The target is AhpF from Bacillota, possibly a single domain of it: MIQVTIPGKGTMTLKVLVLDYNGTLALDGKMFESVKDNLLQLSSFVEIHILTADTYGTVARQCKGLPVEVKVLESLDHTTEKADYLLQFNNQEIIAIGNGANDQLMLERAHLGIAVIGLEGASIQTLLSADLVVNRIEDAFGLLIVTQRLKATLRR

The starting binder is a nanobody (VHH), numbered sequentially along its chain: EVQLVESGGGVVQPGGSLRLSCAASGFIISNHGNYWYRQAAGIERELIASINTAGLTRYVDSVKGRFTISRDNSENTMYLQMNSLRAEDTGLYYCASLVFDDDDGYITFEFYWGQGTLVTVSS

In silico complex, binder last:
């Protein structure tokens, strides 16, 4: 778990990390090596789930050898499906990271929602639904590894 | 000094079982990420099982339902129970740990490997 005490907000105890793939973890379908290293590191503390529409196994191949769960989205309404995926967990323990319009509900429902602008850009609605916005995915992982940054950003 | 020492490899018939052990020293095994990798001839080393600090286990599809990763904190040892062994399970098996140190909210990581133990499944 990741535990951080934030002045004015209390203690967060985070156990589940839910990640959108496209535009968040990858560019042109390829996950960077730094992202793979961060996922391996974070897997020591949290349960990691990657949500994707990739039906041809390309994402599964990119995630091969990582201690992560890959969920291939099955419905035509990915916005609702991503958010509903969180219902299996304790909401107070969830971190969600995304960039697209179909991540809006997921980030809103998570206890800690992080929007990543990245190279694809980010939906305005999703930015407004998040608790934090970062420029790059590596900065989102940095908040979780160097929790002083998370504390500094969220303290009141 | 951090050390990981595997044991329990050997020759077994298809359908048989083996239990691999990985004794840890220099750190408390349950406080870190723990892994089993295997390397078959002509193939890159692959992660096959993991267990995190909360006890969450994950497996690759090829071993799921047949292999079980576990640990015994009193022995500071992790295990891989391998059941229903197949010829394609033949290879070198490595235990590994991702050892981290938390210095006032600044976490650093170092990956440590065992020496490997050979498992041969032959009819």
């Amino acid at each position: 778990m990741i535990q951080v005490t934030i002045p004015g907000k209390g203690t967060m105890t985070l156990k589940v990390l839910v990640l959108d793939y496209n535009g968040t973890l990858a560019l042109d379908g390829k996950m960077f090596e730094s992202v793979k290293d961060n996922l391996l590191q974070l897997s020591s503390f949290v349960e990691i789930h990657i949500l994707t529409a990739d039906t041809y196994g390309t994402v599964a191949r990119q995630c091969k050898g990582l201690p992560v769960e890959v969920k291939v989205l099955e419905s035509l309404d990915h916005t609702t499906e991503k958010a509903d995926y969180l219902l299996q967990f304790n909401n107070q323990e969830i971190i969600a990271i995304g960039n697209g319009a179909n991540d809006q509900l997921m980030l809103e429902r998570a206890h800690l929602g992080i929007a990543v602008i990245g190279l694809e850009g980010a939906s305005i609605q999703t930015l407004l639904s998040a608790d934090l916005v970062v420029n790059r995915i590596e900065d989102a992982f940095g908040l979780l590894i160097v929790t002083q940054r998370l504390k500094a950003t969220l303290r009141r | 000094e951090v050390q990981l020492v595997e044991s329990g490899g050997g020759v077994v018939q298809p359908g048989g079982s083996l239990r691999l052990s990985c004794a840890a020293s220099g750190f408390i095994i349950s406080n870190h990420g723990n892994y089993w990798y295997r390397q078959a001839a002509g193939i890159e080393r692959e992660l096959i099982a993991s267990i995190n600090t909360a006890g969450l286990t994950r497996y690759v599809d090829s071993v799921k339902g047949r292999f079980t990763i576990s640990r015994d904190n009193s022995e500071n040892t992790m295990y891989l129970q391998m059941n229903s062994l197949r010829a394609e399970d033949t290879g070198l098996y490595y235990c590994a740990s991702l050892v981290f140190d938390d210095d006032d909210g600044y976490i650093t990581f170092e990956f440590y490997w065992g020496q490997g133990t050979l498992v041969t499944v032959s009819s």

All structures and all changes in binding described here are computational predictions, and none has been checked by experiment.

The first variant combines Tyr35His in the binder's CDR1 with Leu98Tyr in CDR3, and scores below the starting design. Originally, Tyr35 rests on target Leu40 and hydrogen-bonds to target Ser44, while Leu98 lies against target Leu40 and Gln41. The variant has no reliable modelled position on the target. Shrinking one side chain and enlarging the other may spoil their shared fit around Leu40, but their effects cannot be separated. The starting design remains the template, meaning the best design so far, on which each new variant is built.

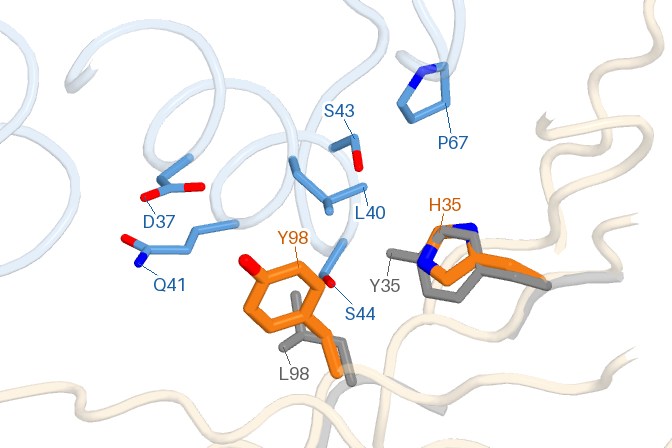
Tyr35His and Leu98Tyr near target Leu40, Gln41 and Ser44, with old side chains in gray, new ones in orange and target residues in blue. Throughout, dashed lines are the polar contacts of just the one model drawn; the text counts only contacts that most of the models share.

Phe109Tyr, in CDR3, scores far below the template. The binder's Phe109 sits against target Gln41 and Phe45, and with tyrosine there the complex cannot be modelled with confidence. The edit adds only a hydroxyl, which suggests that this site accommodates a polar ring tip poorly.

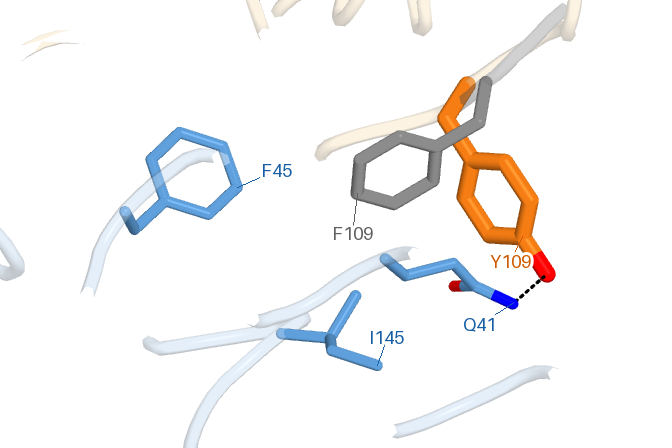
Phe109Tyr beside target Gln41, Phe45 and Ile145.

With Arg58Phe in CDR2, the nanobody is expected to be a stronger binder. Arg58 forms salt bridges with target Glu47 and Glu69 and lies along target Pro67, Val68 and Glu69. Phenylalanine gives up the salt bridges and covers target Leu66, Pro67 and Val68, while binder Tyr35 loses its hydrogen bond to target Ser44. A flat, nonpolar ring may gain more on this largely hydrophobic stretch than arginine gains from charge pairs that compete with water. This variant becomes the template.

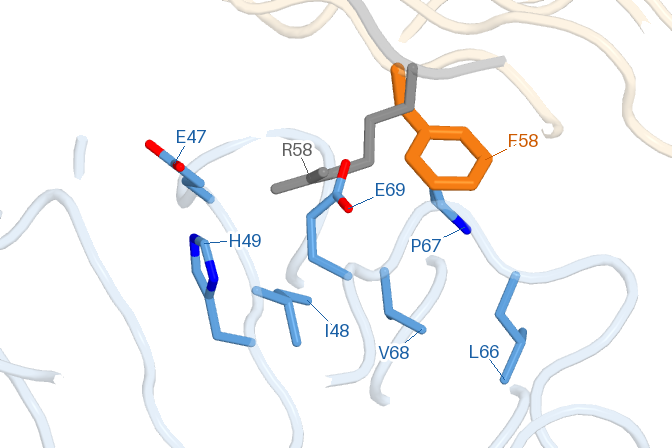
Arg58Phe with target Glu47, Leu66, Pro67, Val68 and Glu69.

Phe109Thr is expected to give a much weaker binder than the new template. It removes the ring that meets target Gln41 and Phe45, and no dependable binding arrangement emerges. Threonine is short, branched and partly polar, so it probably cannot fill the same space.

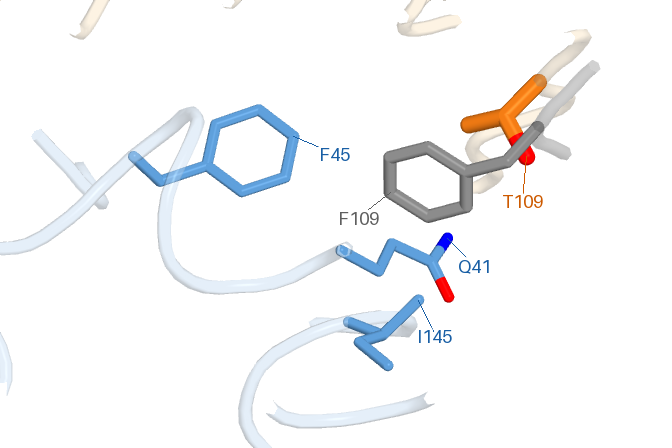
Phe109Thr near target Gln41, Phe45 and Ile145.

Together, Tyr35Asn and Phe58Tyr score far below the template. Before the edits, binder Tyr35 contacts target Leu40, and binder Phe58 covers target Leu66 through Val68. The variant's placement is too uncertain to assign new contacts. The cost could come from losing the ring at position 35, adding a hydroxyl at position 58, or both.

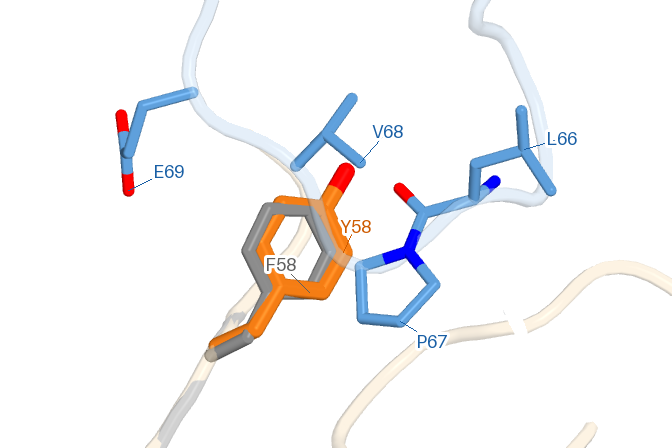
Phe58Tyr by target Leu66, Pro67, Val68 and Glu69, with the variant superimposed on the earlier design's pose.

The CDR3 edits Phe100Tyr and Phe111Met yield a variant that scores above the template. Tyr100 keeps the contact that phenylalanine makes with target Phe45, whereas Met111 only grazes target Leu40, on which Phe111 rests. Elsewhere, binder Tyr35 regains its hydrogen bond to target Ser44, and binder Thr53 gains a hydrogen bond to the backbone of target Met1 and contact with target Phe45. Binder Tyr106 loses contact with target Val146. The benefit may come from a small resettling of the interface, and neither edit can be credited alone. Both are carried forward.

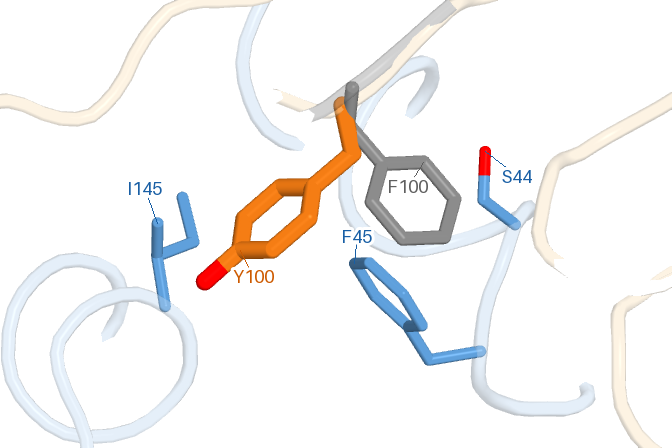
Phe100Tyr alongside target Ser44, Phe45 and Ile145.

Phe109Leu scores far below this updated template, in which Phe109 touches target Gln41, Phe45 and Ile145. Leucine still reaches Gln41 and Ile145 but misses Phe45. Although binder Met111 settles onto target Leu40, binder Thr53, Leu98 and Ile107 lose their packing against target Phe45, Leu40 and Ile145, respectively. Hydrophobicity alone thus seems insufficient at position 109, where the phenyl ring may also support the neighboring contacts.

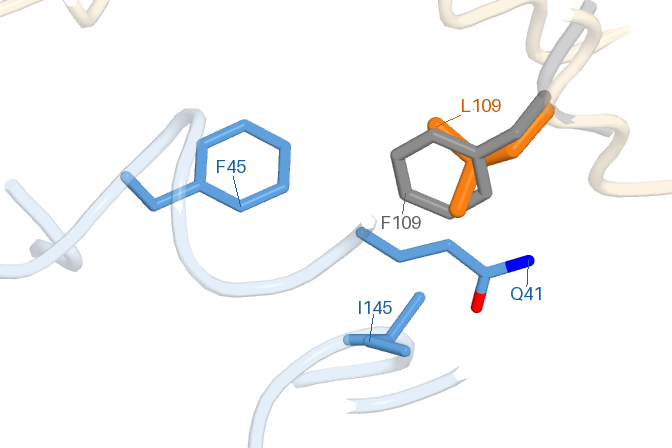
Phe109Leu among target Gln41, Phe45 and Ile145.

The Phe58Leu variant is expected to be a far weaker binder. In the current template, Phe58 lies over target Pro67, Val68 and Glu69. With leucine, the nanobody is modelled in a different orientation that brings position 58 to target Gln41, Phe45 and Ile145, the patch otherwise held by binder Phe109. The smaller, nonplanar side chain apparently does not sustain the original arrangement.

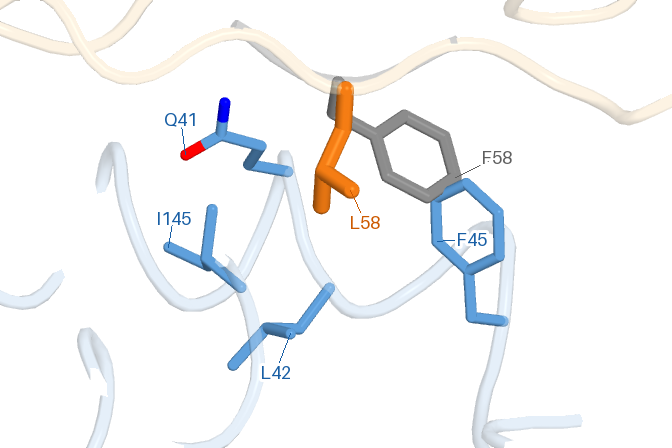
Phe58Leu near target Gln41, Phe45 and Ile145, with the old binder superimposed on the new pose.

Pairing Ser50Asp with Phe58Ile in CDR2 gives a variant that scores far below the template. Binder Ser50 only brushes target Pro67, which binder Phe58 also covers, and the edited nanobody cannot be placed reliably. A carboxylate beside that nonpolar surface may be costly, as may exchanging a ring for a branched side chain, but the pair does not distinguish these possibilities.

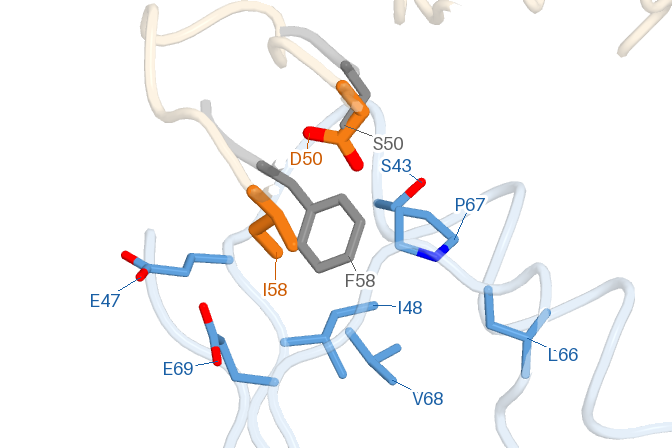
Ser50Asp and Phe58Ile with target Glu47, Pro67, Val68 and Glu69.

Phe109Tyr, now made on the current template, scores far below it. This time a complex is modelled, in which tyrosine retains phenylalanine's contacts with target Gln41 and Phe45 but loses target Ile145. Taken with the threonine and leucine variants, this suggests that the site favors a ring that is both aromatic and wholly nonpolar.

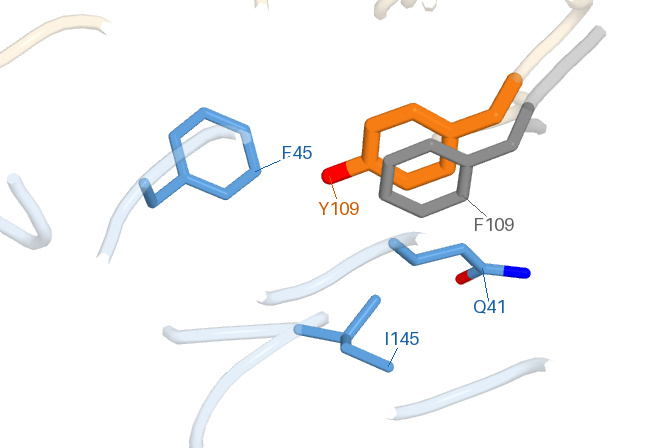
Phe109Tyr with target Gln41, Phe45 and Ile145.

A variant carrying Thr53Ser and Phe58Met is expected to be a much weaker binder. In the template, binder Thr53 hydrogen-bonds to the backbones of target Met1 and Ser44 and touches target Phe45, while binder Phe58 spans target Pro67 through Glu69. The variant docks differently, with Ser53 hydrogen-bonding to target Asp37 and Met58 meeting target Gln41, Leu42, Phe45 and Ile145. The shift resembles that seen with Phe58Leu, which hints at a role for the missing ring, though the loss of threonine's methyl may also matter.

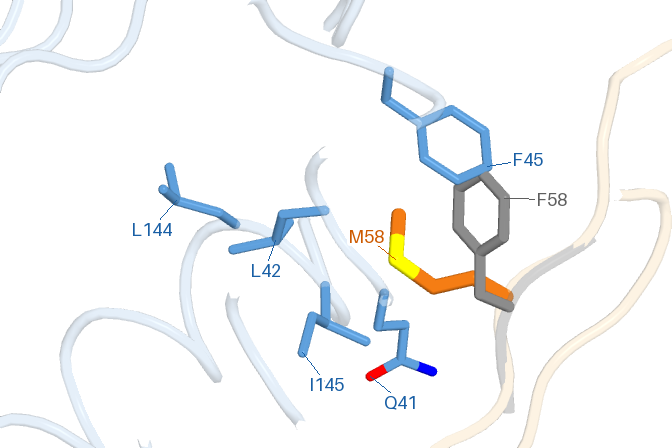
Phe58Met by target Gln41, Leu42, Phe45 and Ile145, with the old binder overlaid on the new pose.

Asn52His with Phe58Lys scores far below the template. Binder Asn52 normally sits against target Ser44, and binder Phe58 against target Pro67 through Glu69, but the variant yields no trustworthy complex. Lysine could in principle pair with the target's nearby glutamates, yet it offers no flat face for packing, and histidine may crowd Ser44. Either edit could be responsible.

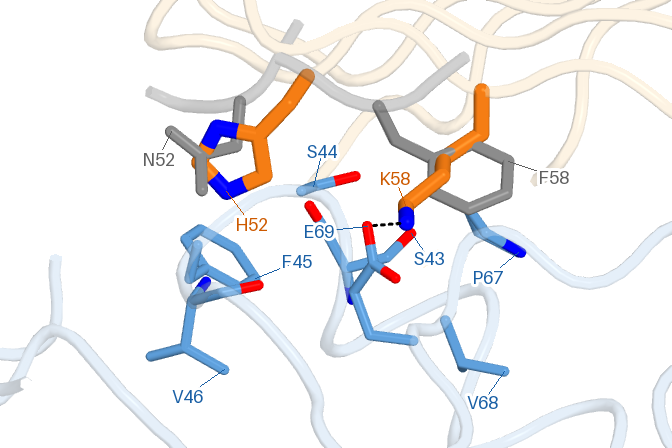
Asn52His and Phe58Lys near target Ser44, Pro67, Val68 and Glu69.

Leu56Asn, in CDR2, is expected to make the nanobody a stronger binder. Leucine makes only glancing contact with target Lys15 and Glu47, whereas asparagine lies against Glu47 and hydrogen-bonds to it. An amide that can donate a hydrogen bond plausibly suits this charged surface better than a loosely fitting hydrocarbon. Asn56 joins the template.

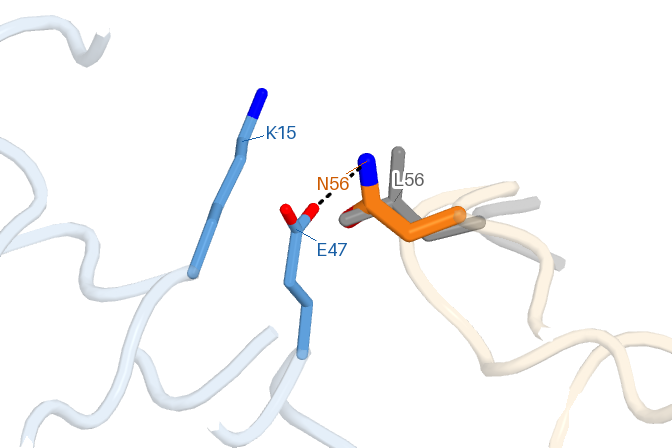
Leu56Asn beside target Lys15 and Glu47.

The CDR1 edit Gly33Ser scores below the template. Glycine scarcely reaches target Ser44, while serine presses against it and forms a hydrogen bond. However, binder Tyr35 loses its hydrogen bonds to target Ser43 and Ser44. Binder Asn52 exchanges contact with target Phe45 for a bond to the Ser43 backbone, and binder Tyr106 regains target Val146. The added side chain may disturb a polar network that is worth more than the new contacts.

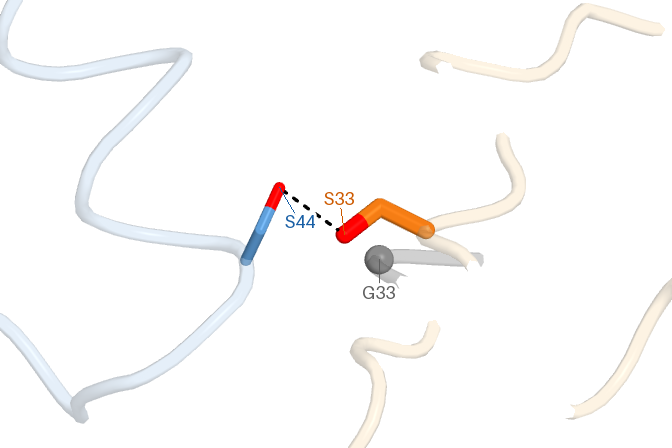
Gly33Ser next to target Ser44.

Phe58Arg restores the starting residue and is expected to give a weaker binder. Like phenylalanine, arginine lies along target Pro67, Val68 and Glu69, and it adds a hydrogen bond to the Val68 backbone and a salt bridge to Glu69. Binder Lys64, however, loses its own salt bridge to that glutamate, so one charge pair may simply replace another. The result agrees with the earlier preference for phenylalanine.

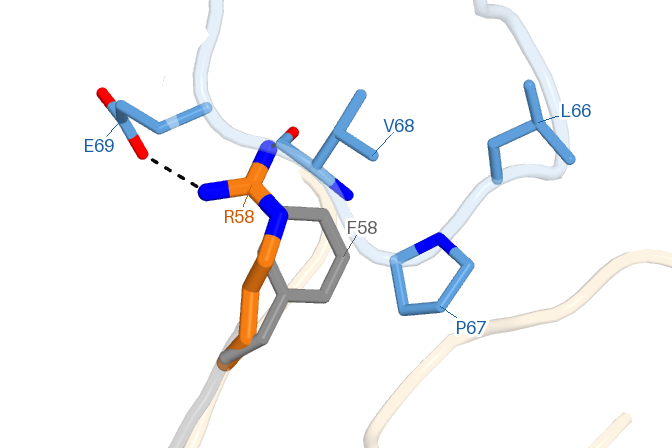
Phe58Arg alongside target Leu66, Pro67, Val68 and Glu69.

With Thr53Arg, the design scores below the template. Arginine preserves the main-chain hydrogen bond with target Ser44 and rests on target Ser44 and Phe45, but lacks the bonds from threonine's hydroxyl to the target backbone at Met1 and Ser44. As with Gly33Ser, binder Tyr35 loses its bonds to target Ser43 and Ser44, and binder Asn52 trades target Phe45 for the Ser43 backbone. A long, charged side chain seems less suited than threonine to these close backbone groups.

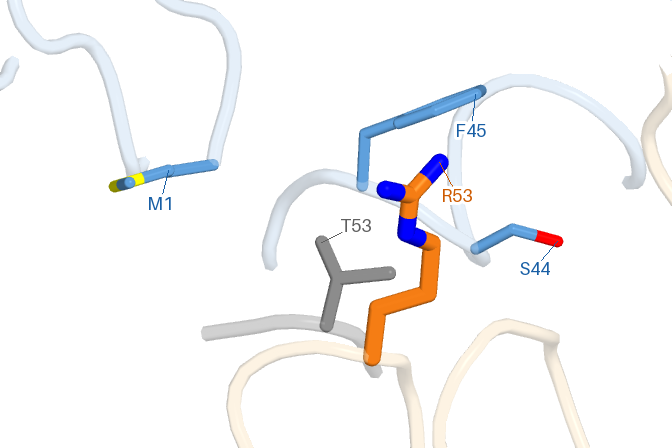
Thr53Arg with target Met1, Ser44 and Phe45.

Gly33Ala and Tyr35Gly together are expected to produce a weaker binder. Alanine makes fuller contact with target Ser44 than glycine does, but Gly35 has no steady partner, forfeiting tyrosine's contact with target Leu40 and its bonds to target Ser43 and Ser44. Binder Thr53 and Ala54 also lose target Met1, and binder Asn52 again swaps target Phe45 for the Ser43 backbone. New contacts from binder Gly105 and Tyr106 to target Thr147 and Val146 apparently do not compensate. Removing the tyrosine is a plausible cause, although it is not tested alone.

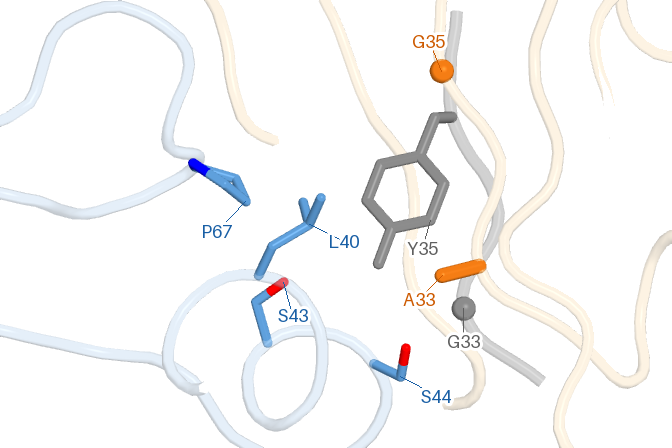
Gly33Ala and Tyr35Gly near target Leu40, Ser43 and Ser44.

The best design overall carries Leu56Asn, Arg58Phe, Phe100Tyr and Phe111Met. It scores far above the starting design, and its interface is predicted with confidence. Its sequence is: EVQLVESGGGVVQPGGSLRLSCAASGFIISNHGNYWYRQAAGIERELIASINTAGNTFYVDSVKGRFTISRDNSENTMYLQMNSLRAEDTGLYYCASLVYDDDDGYITFEMYWGQGTLVTVSS

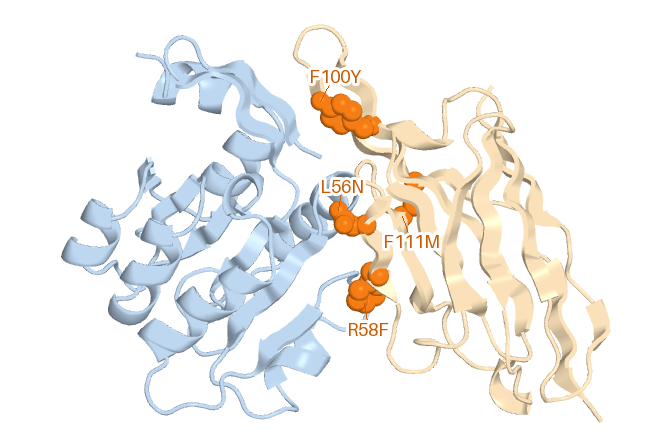
The whole final complex, with the target in pale blue, the binder in pale orange and the side chains that differ from the start as orange spheres.

Against this target, the predictions favor a phenylalanine on each of two largely nonpolar patches. Binder Phe109 covers target Gln41, Phe45 and Ile145, where tyrosine, leucine and threonine all score far below it. Around it, binder Leu98, Tyr100 and Ile107 extend the packing over target Leu40, Phe45 and Ile145, with the edit to Tyr100 supported only in combination with Met111. Binder Phe58 covers target Pro67 through Glu69. Arginine scores below it and leucine far below, while tyrosine, isoleucine, methionine and lysine appear there only in paired edits that score far below their templates.

Around target Ser43, Ser44 and Glu47, the predictions favor well-fitted, uncharged hydrogen-bonding side chains. Binder Tyr35 engages the two serines, binder Thr53 the backbone at target Met1 and Ser44, and binder Asn56 the glutamate. The changes to avoid are those that remove either phenyl ring or add polarity to it, enlarge binder Gly33 or Thr53, or replace binder Tyr35, although that last caution rests on paired edits. An added hydrogen bond or salt bridge is not expected to ensure a stronger binder, particularly when it displaces an existing one.